The binder covers a patch of an anti-sigma factor antagonist from Mycobacteriales where two helical stretches present mostly nonpolar and small side chains. Around them, loops add a phenylalanine, a histidine and several acidic residues.

Target sequence: MDLLAVEHEVRQDTVVVRAKGDVDSSTVEQLVVHLAAAMQLAATHPARLVVIDLQPVTFFGSAGLNAVLECHEQGMAAGTSVRLVADHGQLLAPIQVTELDRIFEIYPTLAGALRPGKPGEHDLEDVERPR

The starting design, an antibody Fv: VH: EVQLVQSGAEVKKPGESLKISCKGSGYTFDDGGIGWVRQMPGKGLEWMGIIFLNISRTRYSPSFQGQVTISADKSITTAYLQWSSLKASDTAMYYCARFTWNYGQGALDLWGQGTLVTVSS VL: DIVMTQTPLSSPVTLGQPASISCRSSQSVQENTGNNALSWLQQRPGQPPRLLIYEASNRFSGVPDRFSGSGAGTDFTLKISRVEAEDVGVYYCMQTLQFPPTFGGGTKVEIK

Predicted complex (target, then binder):
Amino acid sequence: MDLLAVEHEVRQDTVVVRAKGDVDSSTVEQLVVHLAAAMQLAATHPARLVVIDLQPVTFFGSAGLNAVLECHEQGMAAGTSVRLVADHGQLLAPIQVTELDRIFEIYPTLAGALRPGKPGEHDLEDVERPR
Amino acid sequence: EVQLVQSGAEVKKPGESLKISCKGSGYTFDDGGIGWVRQMPGKGLEWMGIIFLNISRTRYSPSFQGQVTISADKSITTAYLQWSSLKASDTAMYYCARFTWNYGQGALDLWGQGTLVTVSS
Amino acid sequence: DIVMTQTPLSSPVTLGQPASISCRSSQSVQENTGNNALSWLQQRPGQPPRLLIYEASNRFSGVPDRFSGSGAGTDFTLKISRVEAEDVGVYYCMQTLQFPPTFGGGTKVEIK
């Protein structure tokens, strides 16, 4: 049974990683491999941006949080921005409970995450989001 | 069998230190955390804090911040609750519980048997 | 913090009769897709708590069908359709929408 499917692609200098299904300790390696590839690929593009689209994810817990956090930390070291697309409680609750919403740039839609703009401007517009 | 097994009851004097344990068995830790819950004699449940072992993050309820330390040894799936200096008001039953997102927006689906801590003045 | 208020504090019930426990939150615990981050726990005398209901209305594995949960937003109810002797104990609601998770004050169910 394939509980998780992950793919990545380049869109106008942005690397988009899309995950569908359950992200848990038994499946997370598929996400880790694609995030690593995306980080390497993003370093070769002027935008230096990875967008992680989690909208198709049906479960997201500590394993997924760790994978995304490590990707974010690698991006900070490499000068590559990481943006998350997360729009529902199964994604947002783990992020909020761990306070990782103070670290991650979170967008409700892929279109929003792909727009040019300064890092952090979405956070200002999302100041009402619970912490 | 999936279970959380806590260390045994403790009788202490005020000012002494204490570290109690909560060991998980019969499952692999992956997608949640171990929370600690206090129940004072004859009272309800109070959330103390939680450790998320996979991401090495610990969060405390405001009333317990700075009062206790929550830690873990991930290699043996064991969480700890500790005091540097016990007070008589720390006399209570202490539970550990598994916090998981497998049940909606989070639930405590597995509970330890409790550790009674008595601090006599 | 989200405050959870339970009523009644004590519910003495004749064996075989229904019991109903109310839980009200100080703010909505319903997330934007409609799911409620609310659990019910049972603590029998001398035992640790155990999970009964998650997401307001879903019975946890092994929980008898005489237990049912309902409600949304800020108002939730746990019902026991026919109270049995083993149902004696204290029942707690708990929200997990926002940290810290918080518990209601408890409702003691006992046989009169």

All structures here are predictions, and all effects on binding are computed from them rather than measured. Residues are numbered sequentially along each chain; those marked heavy or light are the binder's, and the rest are the target's. Each round mutates the reference, meaning the best design so far.

## Round 1: heavy Trp101

Phenylalanine goes in place of heavy Trp101, a CDR-H3 residue resting against the target's Phe59, Gly61, Pro94 and Val97. According to the prediction, this makes the binder worse at holding the target. The variant has no reliable pose, but a smaller ring probably spans this patch less well. Tryptophan stays.

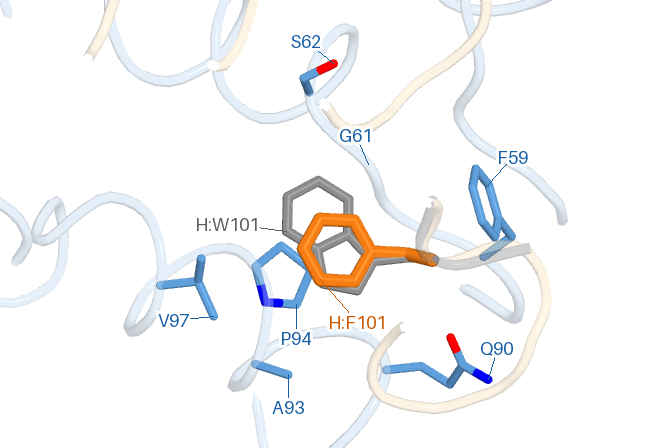
Phenylalanine (orange) in place of heavy Trp101 (gray), with target residues in blue, including Phe59, Gly61, Pro94 and Val97. Throughout, dashed lines are the polar contacts of just the one model drawn; a bond that most other predictions lack is treated as absent in the text.

## Round 2: heavy Asn54

The mutation is phenylalanine in place of heavy Asn54, which lies in CDR-H2 against Ser62. The computed verdict is beneficial, and the variant becomes the reference. The ring keeps Ser62 and reaches Leu65 and Thr98. Covering this largely nonpolar surface seems to outweigh heavy Ile55 losing Leu65 and Asn66, and heavy Arg57 losing Leu100.

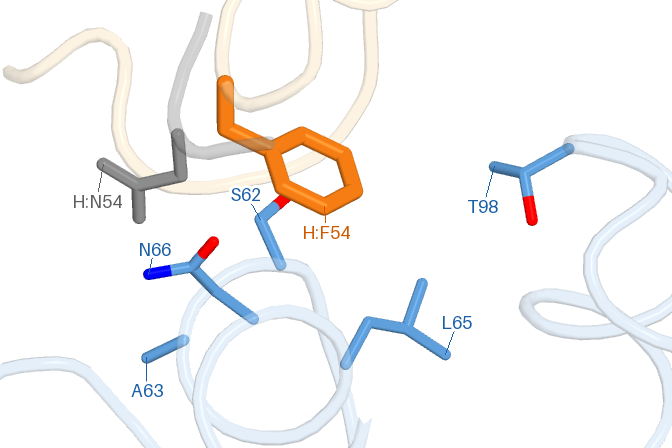
Phenylalanine in place of heavy Asn54, with the target's Ser62, Leu65 and Thr98.

## Round 3: heavy Trp101

Tyrosine goes in place of heavy Trp101, whose contacts now include Thr98. With this mutation, the design likely ranks far below the reference as a binder. No dependable pose emerges; tyrosine may cover too little surface while bringing a hydroxyl into nonpolar surroundings.

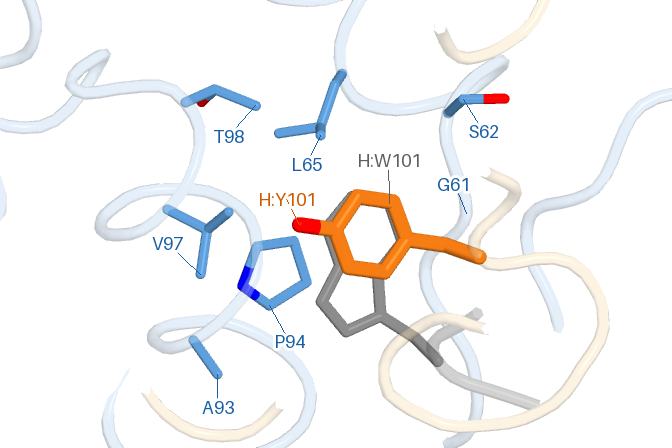
Tyrosine in place of heavy Trp101, with the target's Gly61, Pro94, Val97 and Thr98.

## Round 4: heavy Phe54

This round puts serine in place of heavy Phe54, the ring lying on Ser62, Leu65 and Thr98. Should serine be adopted, the target is expected to be held more weakly, so phenylalanine remains. The new contacts are uncertain, but serine, like asparagine, is presumably too small and polar to cover Leu65.

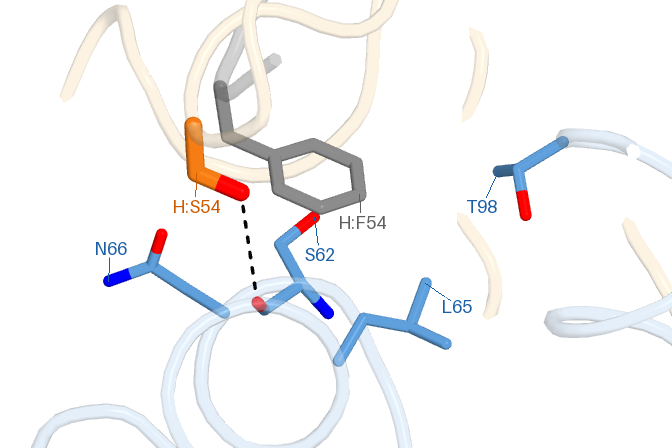
Serine in place of heavy Phe54, with the target's Ser62, Leu65 and Thr98.

## Round 5: heavy Phe52 and Gly104

Tyrosine in place of heavy Phe52 comes with asparagine in place of heavy Gly104. The phenylalanine, in CDR-H2, presses on Val97 and Thr98, while the glycine, in CDR-H3, only grazes Gln90. For binding, the pair is predicted to be very harmful, and both are dropped. With two changes and no trustworthy pose, this round cannot assign the loss to either.

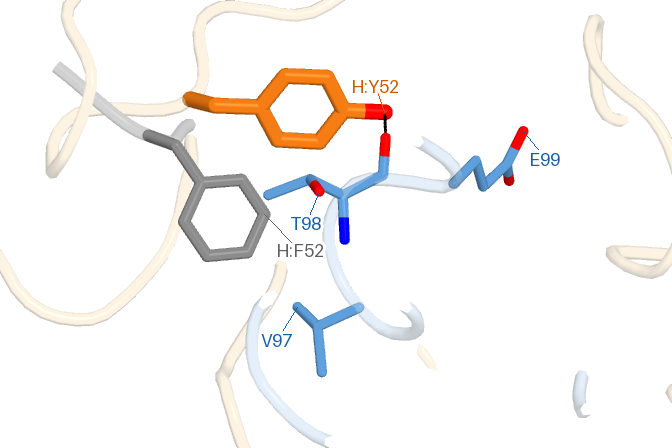
Tyrosine in place of heavy Phe52, with the target's Val97, Thr98 and Glu99.

## Round 6: heavy Asp31 and Arg59

Glycine goes in place of heavy Asp31, a CDR-H1 residue just brushing Ser62, and lysine in place of heavy Arg59. That CDR-H2 arginine forms a salt bridge with Glu99 and hydrogen bonds to the backbone of Gln96 and Val97. Variant against reference, the predicted advantage goes to the reference. The pose is unresolved. Lysine keeps the charge but may not reproduce arginine's spread of hydrogen bonds, and glycine could also loosen its loop.

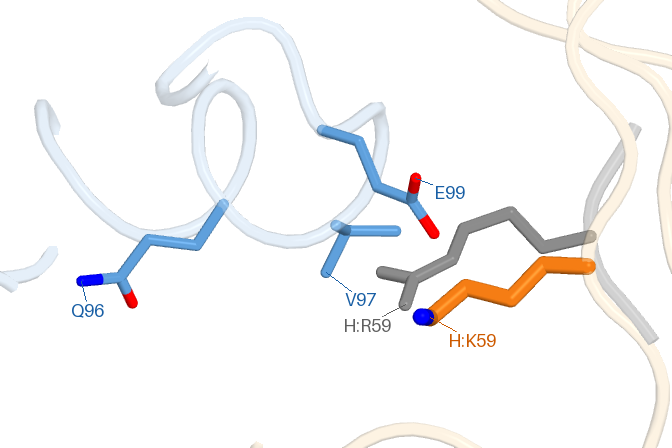
Lysine in place of heavy Arg59, with the target's Gln96, Val97 and Glu99.

## Round 7: light Asn32

Leucine goes in place of light Asn32, in CDR-L1, which makes only glancing contact with Asp87 and His88. According to the prediction, the binder becomes far worse at holding the target, so asparagine stays. The variant cannot be placed reliably. Leucine may suit this polar edge poorly, though such faint contacts do not explain so large a loss.

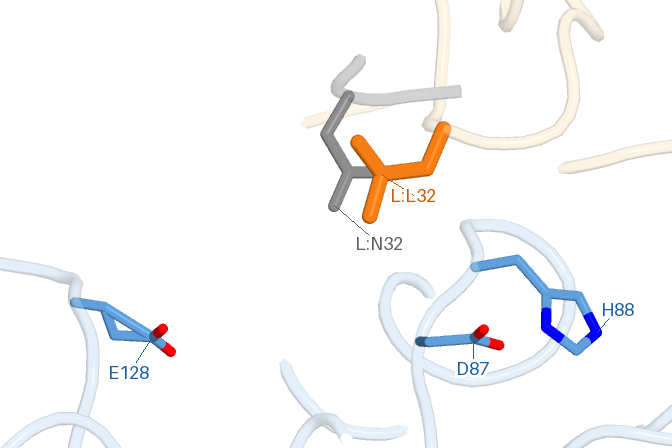
Leucine in place of light Asn32, with the target's Asp87, His88 and Glu128.

## Round 8: heavy Asn102

The mutation is arginine in place of heavy Asn102, a CDR-H3 residue that scarcely reaches Phe59. The computed verdict is strongly beneficial, and this becomes the reference. Arginine lies against Phe59 and forms salt bridges with Asp22 and Asp24, so its combination of length and positive charge probably explains the gain. Elsewhere, heavy Phe54 picks up Leu100 and heavy Ile55 leaves Thr98.

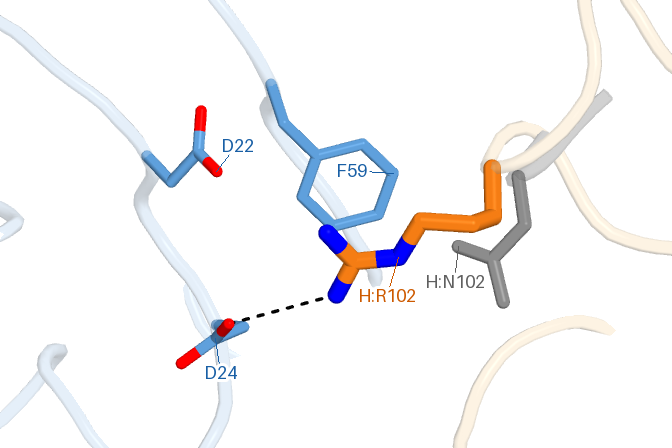
Arginine in place of heavy Asn102, with the target's Asp22, Asp24 and Phe59.

## Round 9: heavy Ile55

Phenylalanine goes in place of heavy Ile55, a CDR-H2 residue now resting on Leu100. With it, the design likely ranks far below the reference. The new ring meets Ser62, Leu65, Asn66 and Thr98, but heavy Phe54 loses Thr98 and Leu100, and heavy Arg57 loses a salt bridge to Glu99. Heavy Asp31 also approaches the like-charged Asp24. The neighbouring rings may be competing for one surface.

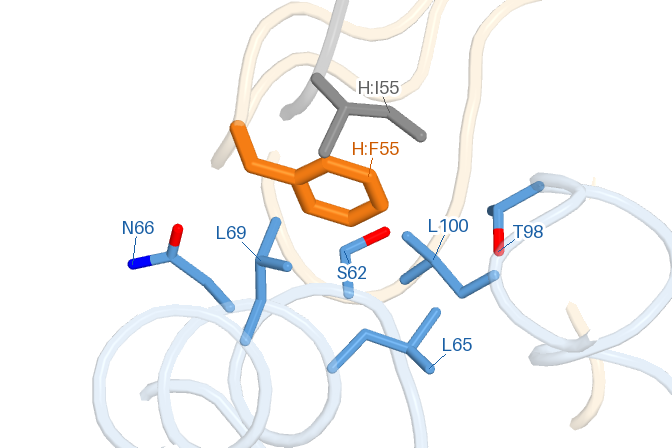
Phenylalanine in place of heavy Ile55, with the target's Ser62, Leu65, Asn66, Thr98 and Leu100.

## Round 10: heavy Phe52 and Arg57

Tyrosine in place of heavy Phe52 is paired with leucine in place of heavy Arg57, both in CDR-H2. The phenylalanine contacts Val97 and Thr98; the arginine hydrogen-bonds to the Thr98 backbone and pairs with Glu99. Should both be adopted, the target is expected to be held far more weakly, so neither is kept. No clear pose is available. Leucine cannot make arginine's polar contacts, but its share of the loss is unknown.

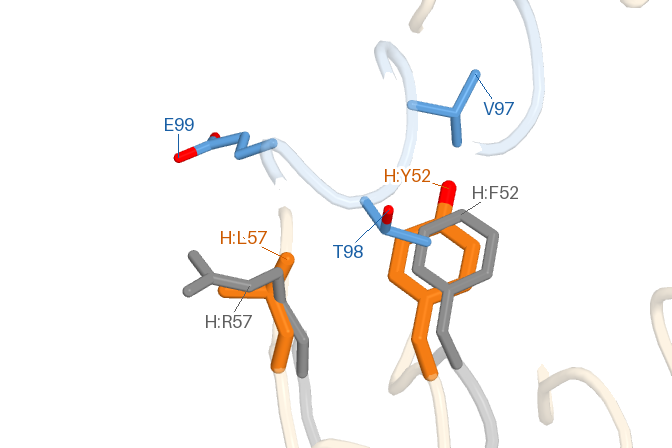
Leucine in place of heavy Arg57 and tyrosine in place of heavy Phe52, with the target's Val97, Thr98 and Glu99.

## Round 11: heavy Trp101

Tyrosine in place of heavy Trp101 is now tested beside heavy Arg102. Here tryptophan touches Gly61, Leu65, Pro94, Val97 and Thr98, and its backbone hydrogen-bonds to Gln90. For binding, the mutation is predicted to be very harmful. Tyrosine keeps Gln90, Pro94 and Val97 and adds Ala93, but gives up the rest. The pose shifts, and heavy Gly32 loses its hydrogen bond to Ser62. Tryptophan stays, its larger ring apparently needed to bridge the helical stretches.

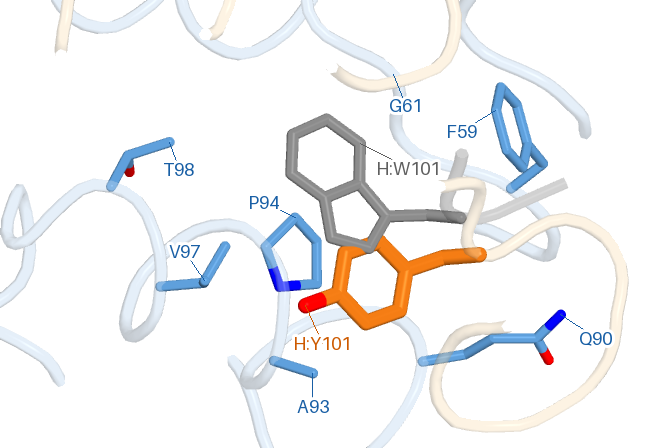
Tyrosine in place of heavy Trp101, with the target's Gln90, Ala93, Pro94 and Val97.

## Round 12: heavy Asp30 and Ile55

Isoleucine goes in place of heavy Asp30, which skims Ser62 from CDR-H1, and methionine in place of heavy Ile55, which sits on Leu100. Between this variant and the reference, modelled binding favors the reference. Both new residues make the same contacts as the old ones, leaving the loss unexplained.

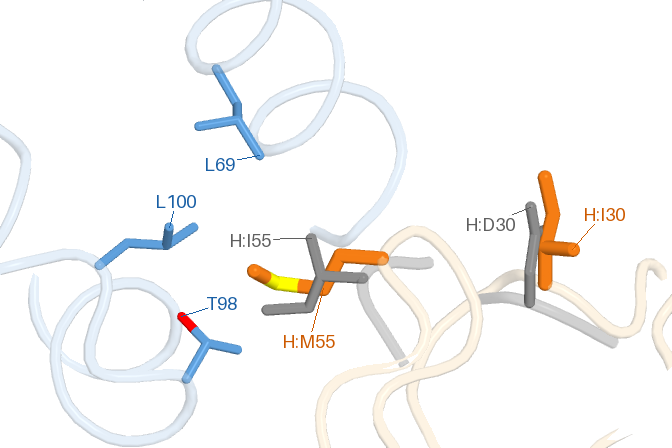
Methionine in place of heavy Ile55 and isoleucine in place of heavy Asp30, with the target's Leu69, Thr98 and Leu100.

## Round 13: heavy Gly32

Aspartate goes in place of heavy Gly32, a CDR-H1 residue whose backbone hydrogen-bonds to Ser62. According to the prediction, this makes the binder far worse at holding the target, and glycine is retained. The bond gives way to a faint touch, heavy Phe54 loses Thr98 and Leu100, and heavy Arg57 loses its salt bridge. There may be too little room here for a charged side chain.

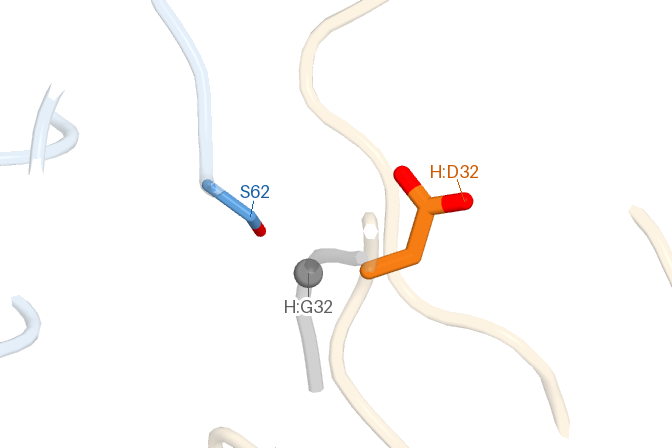
Aspartate in place of heavy Gly32, with the target's Ser62.

## Round 14: heavy Trp101 and light Asn32

Arginine in place of heavy Trp101 comes with lysine in place of light Asn32. The tryptophan spans the patch from Gly61 to Val97, while the asparagine only brushes Asp87 and Glu128. The computed verdict is strongly detrimental, and the reference stands. No reliable pose results. Losing tryptophan is a plausible cause, but both positions have proved sensitive on their own.

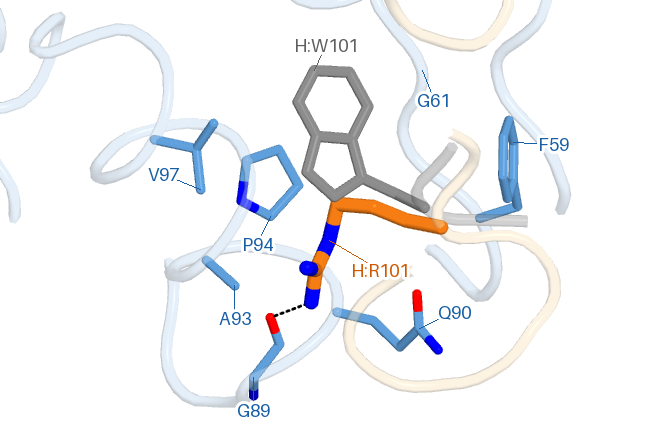
Arginine in place of heavy Trp101, with the target's Phe59, Gly61, Pro94 and Val97.

## Round 15: heavy Leu53 and light Glu31

Proline goes in place of heavy Leu53, a CDR-H2 residue with no consistent target contact, and aspartate in place of light Glu31, which grazes Gly89 from CDR-L1. With both, the design likely ranks above the reference, and it takes over that role. Contacts at the two positions are unchanged, while heavy Ile55 regains Thr98 and heavy Phe54 loses Asn66 and Leu100. Proline might steady its loop, but the contacts do not explain the gain, and neither mutation can be credited alone.

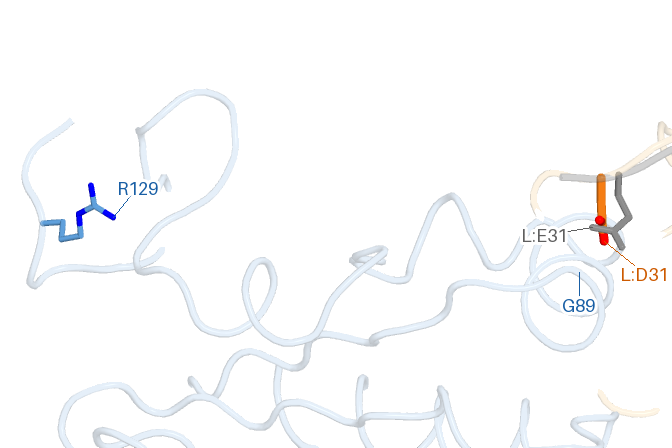
Aspartate in place of light Glu31, with the target's Gly89 and Arg129.

## Round 16: heavy Gly32

Aspartate in place of heavy Gly32 is tested on the new reference, where the glycine backbone still bonds to Ser62. Should it be adopted, the target is expected to be held more weakly, so glycine stays. The bond again disappears, and heavy Phe54 loses Leu65 and Thr98 while gaining Ala63. New hydrogen bonds from heavy Asp31 to Ser25 apparently fail to compensate.

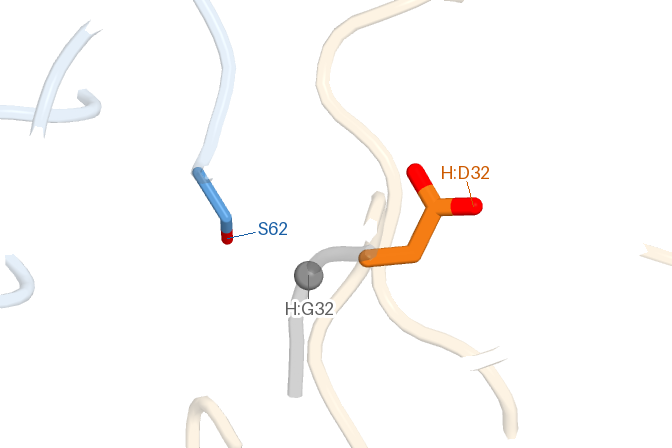
Aspartate in place of heavy Gly32, beside the target's Ser62.

## Round 17: heavy Phe52

Tyrosine goes in place of heavy Phe52 by itself, changing the ring that lies on Val97 and Thr98. For binding, this is predicted to be very harmful, and phenylalanine is kept. Tyrosine holds both contacts, although heavy Phe54 loses Thr98. That hardly explains so large a drop; burying the hydroxyl may be costly. This mutation could account for the losses in rounds 5 and 10, leaving the effects of its partners there unknown.

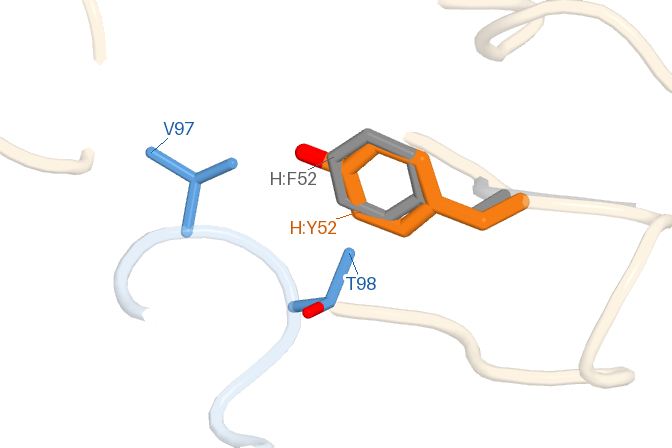
Tyrosine in place of heavy Phe52, with the target's Val97 and Thr98.

## What the target wants

The best design overall comes from round 15 and is predicted to bind far better than the start. It carries forward heavy Pro53, heavy Phe54, heavy Arg102 and light Asp31, and its interface is modelled with confidence.

Its sequence: VH: EVQLVQSGAEVKKPGESLKISCKGSGYTFDDGGIGWVRQMPGKGLEWMGIIFPFISRTRYSPSFQGQVTISADKSITTAYLQWSSLKASDTAMYYCARFTWRYGQGALDLWGQGTLVTVSS VL: DIVMTQTPLSSPVTLGQPASISCRSSQSVQDNTGNNALSWLQQRPGQPPRLLIYEASNRFSGVPDRFSGSGAGTDFTLKISRVEAEDVGVYYCMQTLQFPPTFGGGTKVEIK

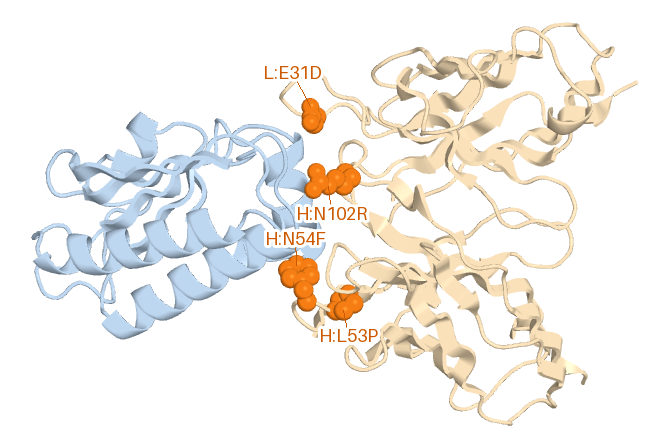
The whole final complex, with the target pale blue, the binder pale orange and side chains that differ from the start as orange spheres.

The predictions favor an aromatic core over the target's helices: heavy Trp101 across Gly61, Pro94, Val97 and Thr98, heavy Phe52 on Val97 and Thr98, and heavy Phe54 on Ser62, Leu65 and Thr98. At the acidic rim they favor long, positive side chains, most clearly heavy Arg102 reaching Asp22 and Asp24. Heavy Arg59 pairs with Glu99 and heavy Arg57 bonds to the Thr98 backbone, though neither is tested alone. Heavy Gly32 suits the close approach to Ser62, and polar light Asn32 suits the edge, where it ends up hydrogen-bonded to the Asp87 backbone.

The predictions argue against smaller rings at heavy position 101, tyrosine at heavy 52, small polar residues at heavy 54, phenylalanine at heavy 55, aspartate at heavy 32 and leucine at light 32. They favor added bulk where it meets matching chemistry, and disfavor it where it appears to displace the aromatic core.